# A nanobody against a strand and helix of a nucleotidyltransferase domain

The site on this bacterial polymerase beta nucleotidyltransferase domain-containing protein poses a double chemical problem. A strand offers backbone groups that need well-aligned hydrogen-bond partners, while its side chains and those of a nearby helix form a largely nonpolar surface. A binder has to fit both at once.

Target sequence: MKPVLKAYLFGSFARGQANDQSDIDILVELDYSQKIGLGFVQMQLDLEKILKTKVDLVSYDSLSKYIKPHVDSEKQLIYARQIG

Starting nanobody (VHH): QVQLVESGGGLVQAGGSLRLSCAASGSILTPLAPGWYRQAPGKQRELVATIRLGSTTKYADSVKGRFTISRDNAKNTVYLQMNSLKPEDTAVYYCRHEYIASLGAESYWGQGTQVTVSS

Backbone model:
């Protein structure tokens, strides 16, 4: 099951400031019309296999209102569910 | 569908420079690992340069210090600046993008652009 609508790169990797030891910050927009269950942990593991780097996975709804504008200004879209 | 179009190839004298461009159409996604590969007649296709997320670059030893890969995500375009060209750089150059997809990663290739370096 794939509850991810969109995934974005943000943080040091989005700013071009990452090094070999940096974790990749990934923001996901989730489709809550589907059961998430343990899928969040599985999504993180799947992304780590694809990206070959440790991933810090964050859901968009979990961002505080104080940090959302900063994340929104730097994020880069890396995945979108196709509609249709 | 995602389509990659290379440009900037041509004939150049040894010691000269060329800048290759790879424009992607049909997608607004940022690729994970765009790169340039080349294939000379009778040889296998080989990696020239890649630039991963966060701008980490990797180069073939034969081009280090002479070639520079870069990306402009706003234009959905990847570049290869080739300086100090040598006859052994003569090849068809191919652009490759890798994207996240539902079942992992998917790769796309361009059709290639010829680079010919005369001695």

Every structure here is a computed model, and every verdict on binding is a prediction drawn from such a model, with nothing measured. Residues are numbered sequentially along each chain, without an antibody numbering scheme.

At the start, the binder's CDR1 lies along the target strand: Ile28 touches Leu77, Leu29 rests on Leu77 and Tyr79, and Thr30 pairs backbone to backbone with Leu77. Binder Leu32 and Arg52 meet the helix at Leu51. Binder Leu53 covers target Leu9, framework Asn73 hydrogen-bonds to target Gln76, and Ile100 of CDR3 lies against target Ile78 and Tyr79. Each variant is made from, and compared with, the best design so far, called the reference. Swaps always refer to the binder.

## Between the helix and the strand

The first variant combines L32N and I100L, and predicted binding is unchanged. Binder Asn32 still touches target Leu51, though with a polar amide in place of a hydrocarbon. Leu100 keeps the contacts with target Ile78 and Tyr79 and adds Ile50, while binder Leu53 picks up Ile78. The starting design remains the reference.

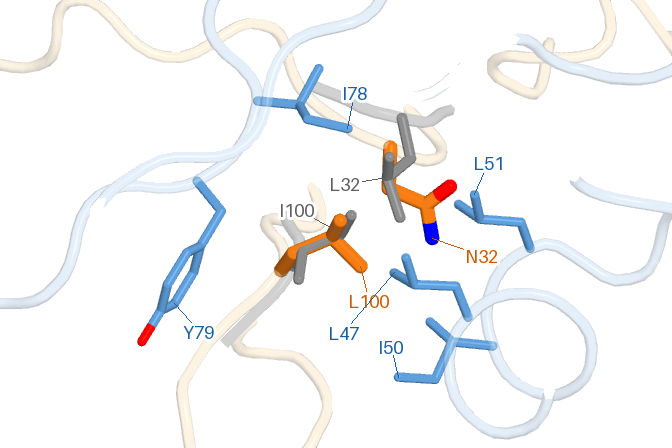
L32N and I100L, with old side chains in gray, new ones in orange, and target Leu47, Ile50, Leu51, Ile78 and Tyr79 in blue. Dashes in these pictures mark polar contacts in a single prediction; some don't hold up in repeat predictions, and the text doesn't count them.

On its own, I100L is predicted to strengthen binding. Leu100 gives up target Ile78 but keeps Tyr79 and reaches Met1, Leu47 and Ile50, and binder Ser102 gains a backbone hydrogen bond with Met1. Leucine branches farther from the backbone than isoleucine, which may help it span strand and helix. The comparison also suggests that Asn32 cancels this benefit in the paired variant. I100L enters the reference.

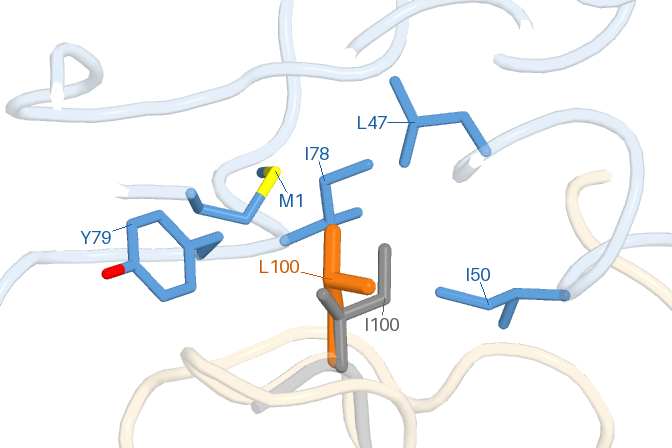
I100L with target Met1, Leu47, Ile50, Ile78 and Tyr79.

T30I is predicted to be tolerated, without a gain. Binder Ile30 makes the same backbone hydrogen bond with target Leu77 as threonine, since that bond needs no side-chain hydroxyl. The reference keeps Thr30.

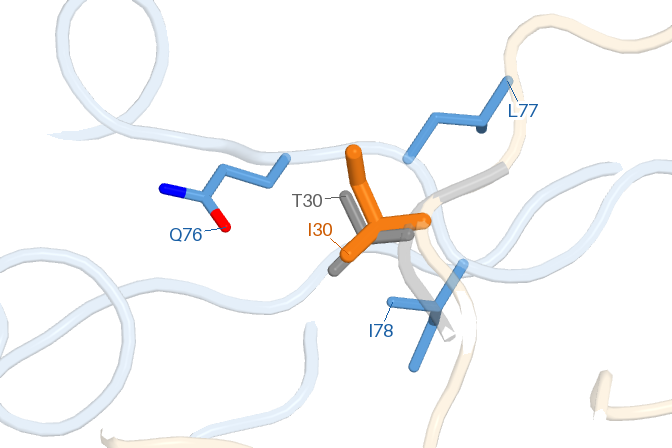
T30I beside target Gln76, Leu77 and Ile78.

With L100Y, predicted binding is again unchanged. The tyrosine retains target Leu47, Ile50 and Tyr79, trades Met1 for Met43 and Asp46, and hydrogen-bonds to Asp46. Binder Thr30 and Leu32 also add contacts, but Ser102 loses its hydrogen bonds to target Met1 and Tyr79. Gains and losses seem to balance, and Leu100 stays.

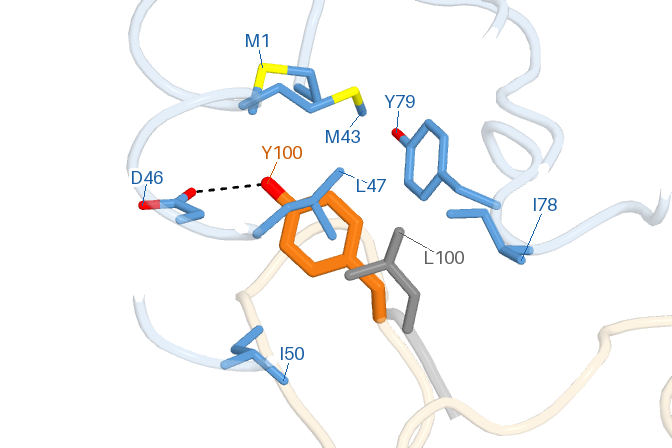
L100Y among target Met1, Met43, Asp46, Leu47, Ile50, Ile78 and Tyr79.

## The CDR loops around the nonpolar patch

The pair L29W and S102V is predicted to be severely damaging. In the reference, binder Leu29 lies across target Leu77, Ile78 and Tyr79, and Ser102 bonds to Met1 and Tyr79. The variant has no reliable bound arrangement, so its contacts cannot be read. A bulky indole may crowd the strand, but neither swap is tested alone.

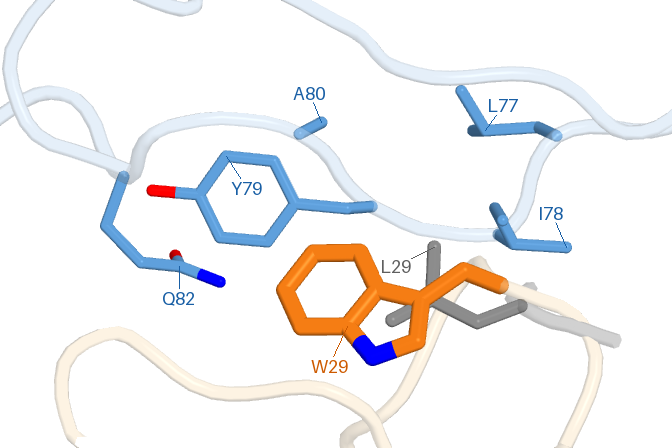
L29W near target Leu77, Ile78, Tyr79, Ala80 and Gln82.

Together, L32W and G54T are strongly disfavored by the calculation. Binder Leu32 normally rests on target Leu51, and Gly54 grazes Phe13. After the swaps, the model cannot place the binder with confidence. Tryptophan may be too large here, or the loop may need glycine's backbone freedom.

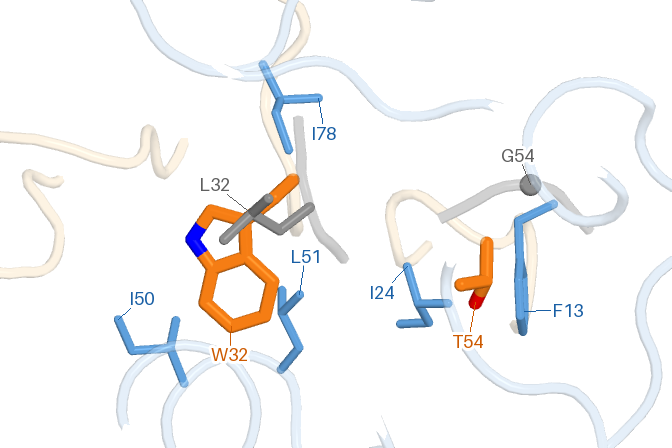
L32W and G54T with target Phe13, Ile24, Ile50, Leu51 and Ile78.

R52V with S102Y is predicted to be harmless but brings no improvement. Binder Arg52 only brushes target Leu51, Lys52 and Thr53 in the reference, and valine makes no lasting contact. Tyr102 replaces serine's hydrogen bonds with packing against target Met1 and Lys2, perhaps an even exchange. Neither swap is kept.

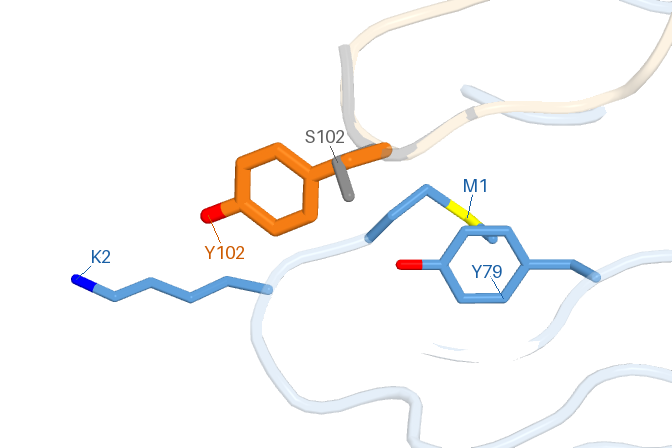
S102Y beside target Met1, Lys2 and Tyr79.

Combining T30F and L53N is predicted to weaken binding greatly. These positions supply the backbone bond to target Leu77 and the nonpolar cover for Leu9, and the variant has no trustworthy docked structure. An amide is a poor substitute for leucine against a hydrocarbon surface, although the new ring at position 30 could share the blame.

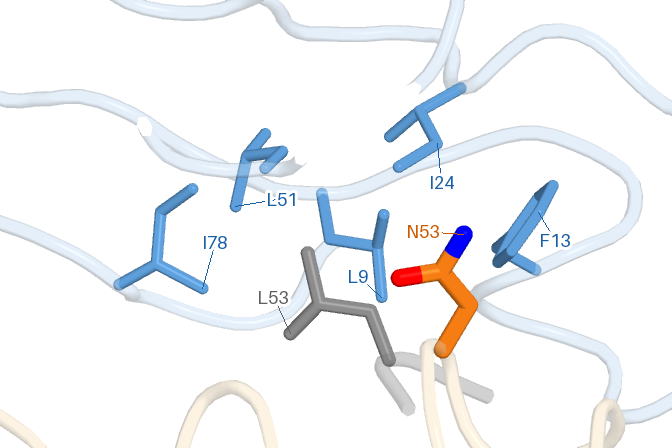
L53N, with the variant laid onto the earlier design's pose, near target Leu9, Phe13, Ile24, Leu51 and Ile78.

I28L leaves predicted binding unchanged. Binder Ile28 sits against target Leu77, whereas leucine only skims it, so this contact appears to contribute little. Ile28 is retained.

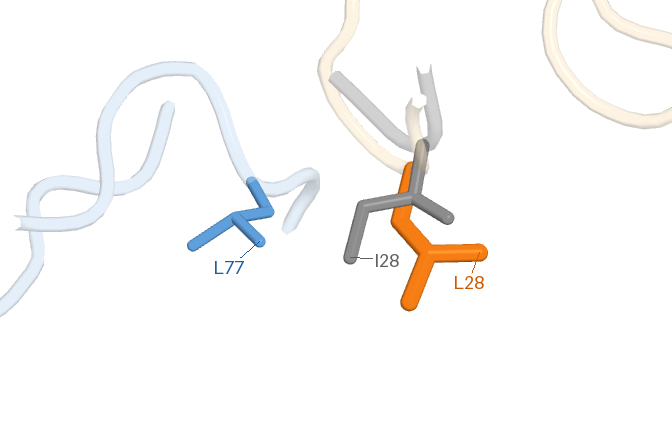
I28L next to target Leu77.

The single swap L32K is predicted to be harmful. Binder Leu32's contact with target Leu51 gives way to an uncertain placement of the whole binder. A charged amine is costly to remove from water, and this nonpolar patch probably offers it no compensation. That reading agrees with the apparent cost of Asn32.

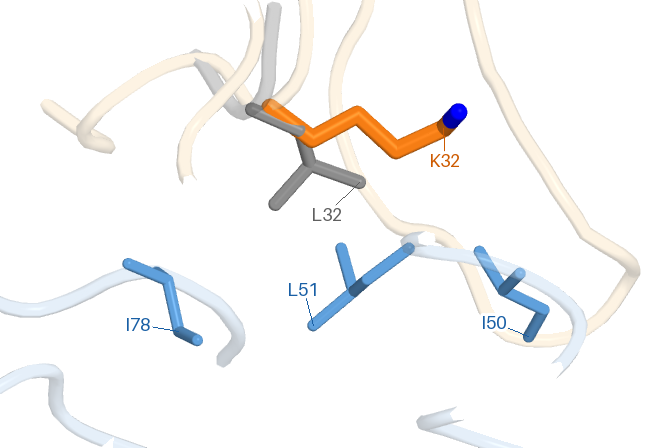
L32K facing target Ile50, Leu51 and Ile78.

For S55D with G104R, predicted binding is reduced. Binder Asp55 loses serine's faint contact with target Gly16. Arg104, replacing a glycine that grazes Ile50, lies against target Gln42 and Asp46 and forms a salt bridge with the latter. The binder also shifts: Thr30 moves its backbone pairing from target Leu77 to Ile78, Leu32 moves from Leu51 to Leu47, and Ile28 leaves Leu77. The salt bridge apparently does not make up for the other changes.

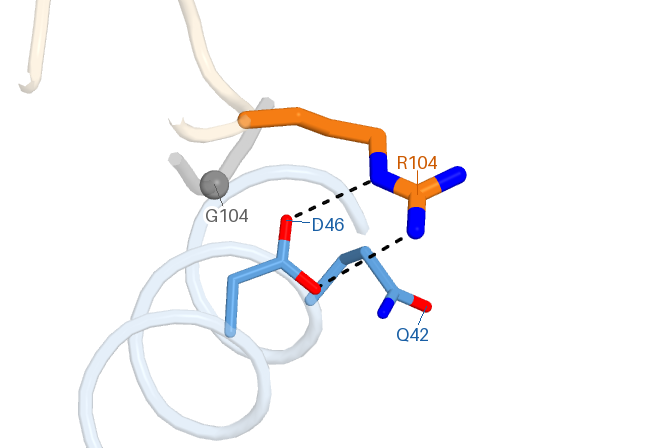
G104R with target Gln42 and Asp46, the old binder laid onto the new pose.

## CDR1 along the strand

The triple swap L29Y, T30F and S55T is disfavored by the calculation. Binder Tyr29 adds target Ala80 to leucine's contacts. Phe30 keeps the backbone bond to Leu77 and packs against Leu9, Gln76 and Ile78, while Thr55 lightly meets target Phe13 and Ala18 in place of Gly16. The broader contact does not explain the loss, and no single swap can be blamed.

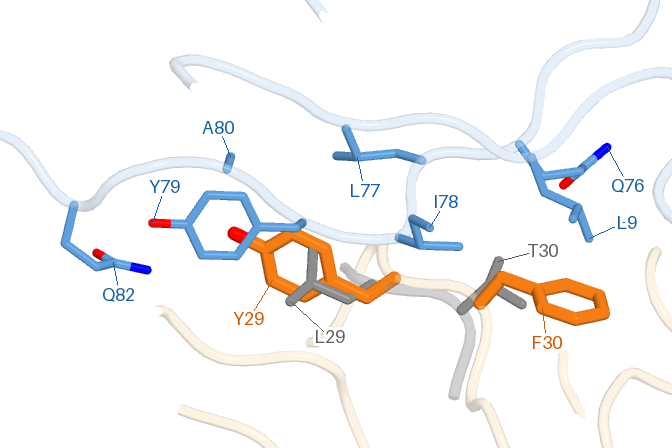
L29Y and T30F with target Leu9, Gln76, Leu77, Ile78, Tyr79, Ala80 and Gln82.

L29V is predicted to be advantageous. The smaller valine touches the same target residues, Leu77, Ile78 and Tyr79. Binder Thr30 gains a further hydrogen bond to the Leu77 backbone, while Leu100 lets go of Met1. Valine suits extended backbones and may let CDR1 sit more snugly, an inference consistent with the poor showing of both variants carrying a ring here. Val29 joins the reference.

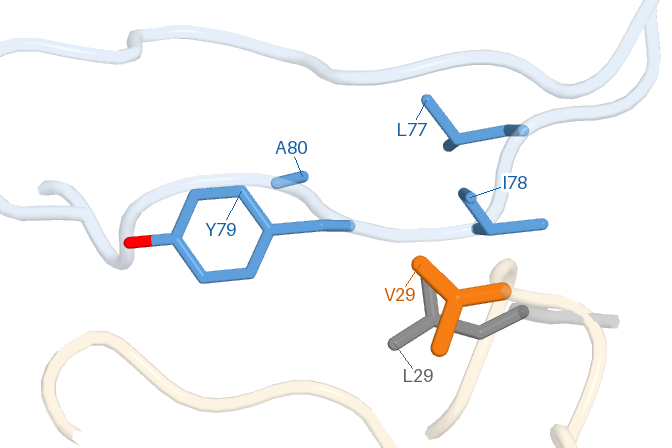
L29V against target Leu77, Ile78, Tyr79 and Ala80.

With T30I, L32F and P34A together, predicted binding is improved. Binder Ile30 loses threonine's extra hydrogen bond but keeps the backbone pairing with target Leu77 and packs on Gln76 and Ile78. Phe32 covers Ile50 as well as Leu51, and position 34 has no stable target contact before or after. Binder Arg52 gains a hydrogen bond to the Ile50 backbone, though it also nears the like-charged target Lys52.

Wider nonpolar coverage is a plausible cause. T30I alone makes no difference in the earlier background, but the credit here cannot be divided. All three swaps are carried forward.

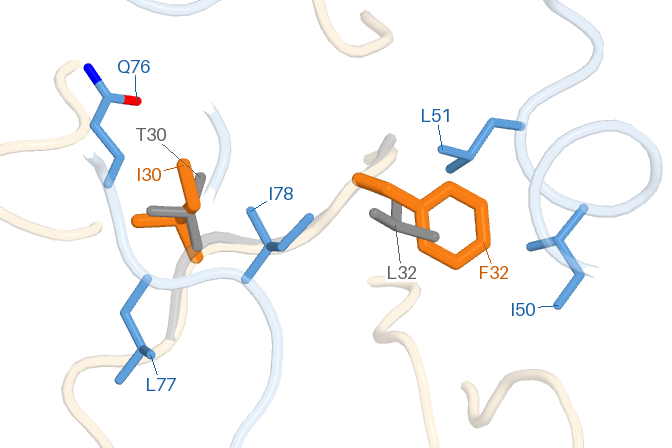
T30I and L32F with target Ile50, Leu51, Gln76, Leu77 and Ile78.

## The target's N-terminus and the rim

T56I with S102V is predicted to be helpful, and both pass into the reference. Binder position 56 makes no steady target contact with either side chain. Val102 preserves the backbone bond with target Met1 and adds packing on Lys2, whose side chain is hydrocarbon up to its charged tip. That is the visible gain, although an indirect effect of Ile56 remains possible. Valine's acceptance here also points to Trp29 as the likelier problem in the earlier pair containing S102V.

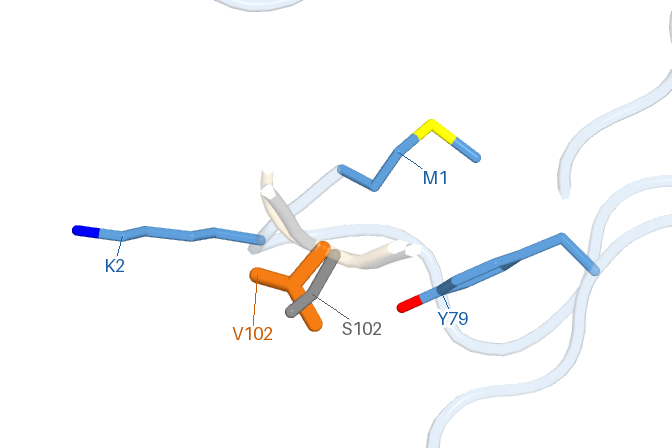
S102V near target Met1, Lys2 and Tyr79.

A33E is predicted to weaken binding. Neither alanine nor glutamate holds a contact with the target, yet binder Ile30 loses its packing on target Ile78. The larger, charged side chain may disturb CDR1 indirectly, so Ala33 stays.

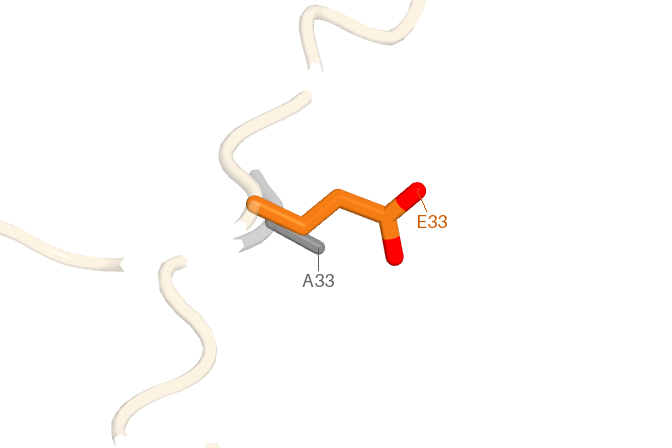
A33E, with no target residue close enough to be drawn.

I28T is predicted to be tolerated. Threonine has only a glancing contact with target Leu77, and, as with leucine, loosening this contact seems to matter little. The reference keeps Ile28.

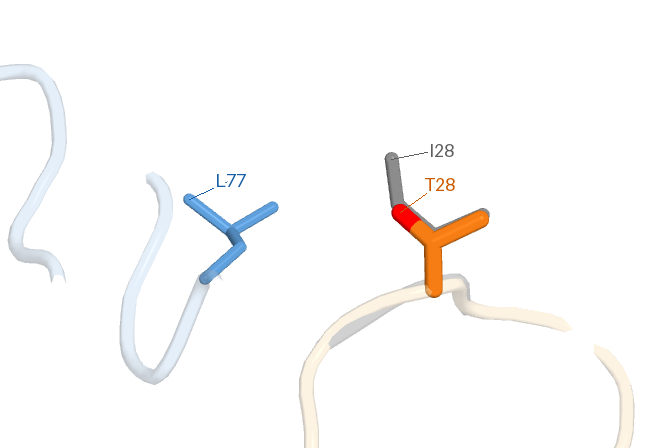
I28T beside target Leu77.

Predicted binding is also unchanged by S107A, which is not adopted. Binder position 107 has no persistent target contact in either form, so removing its hydroxyl takes nothing from the interface.

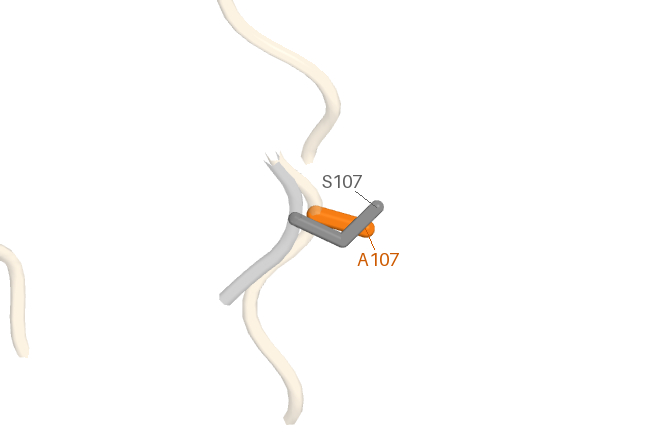
S107A, with no target residue near enough to show.

R52Q paired with V102L is predicted to be damaging. Binder Gln52 loses arginine's light contacts with target Leu51 and Lys52. Leu102 keeps the backbone bond with Met1 and the packing on Lys2, and adds packing on Met1. These contacts give no clear explanation, particularly since the earlier variant with Val52 and the larger Tyr102 is tolerated. Neither swap is kept.

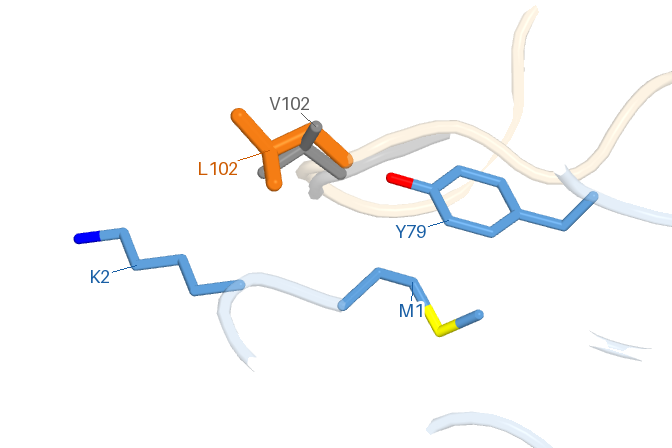
V102L with target Met1, Lys2 and Tyr79.

## What the site asks of a binder

The best design overall carries L29V, T30I, L32F, P34A, T56I, I100L and S102V. Its predicted binding is greatly improved over the start, and its modeled interface is moderately confident.

Final nanobody: QVQLVESGGGLVQAGGSLRLSCAASGSIVIPFAAGWYRQAPGKQRELVATIRLGSITKYADSVKGRFTISRDNAKNTVYLQMNSLKPEDTAVYYCRHEYLAVLGAESYWGQGTQVTVSS

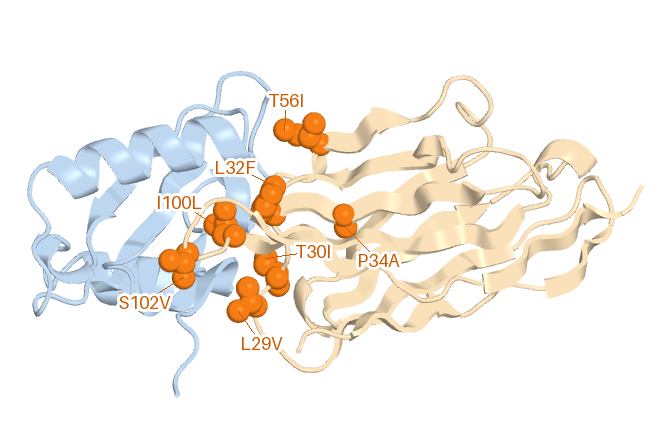
The final complex, with the target in pale blue, the binder in pale orange, and side chains that differ from the start as orange spheres.

The predictions favor nonpolar packing built around backbone hydrogen bonds from binder position 30 to target Leu77 and from position 102 to Met1. Along the strand, they favor compact valine at binder position 29, over target Leu77, Ile78 and Tyr79, and accept isoleucine or threonine at 30. Position 32 suits leucine or phenylalanine against the helix at Leu51. Leucine at 100 bridges target Leu47 and Ile50 to Ile78 and Tyr79, with tyrosine a comparable alternative. Valine at 102 fits beside target Lys2, though its benefit is seen only alongside Ile56. Binder Leu53 on target Leu9 and Asn73 bonded to Gln76 persist, while positions 28 and 107 accept the swaps tried.

The calculations argue against lysine at binder position 32, probably asparagine there too, and glutamate at 33. On the weaker evidence of combined swaps, they also discourage aromatic rings at 29, phenylalanine at 30, tryptophan at 32 and asparagine at 53. Added contacts, even a salt bridge, do not guarantee a predicted gain, and every favored variant keeps CDR1's original backbone pairing with the strand.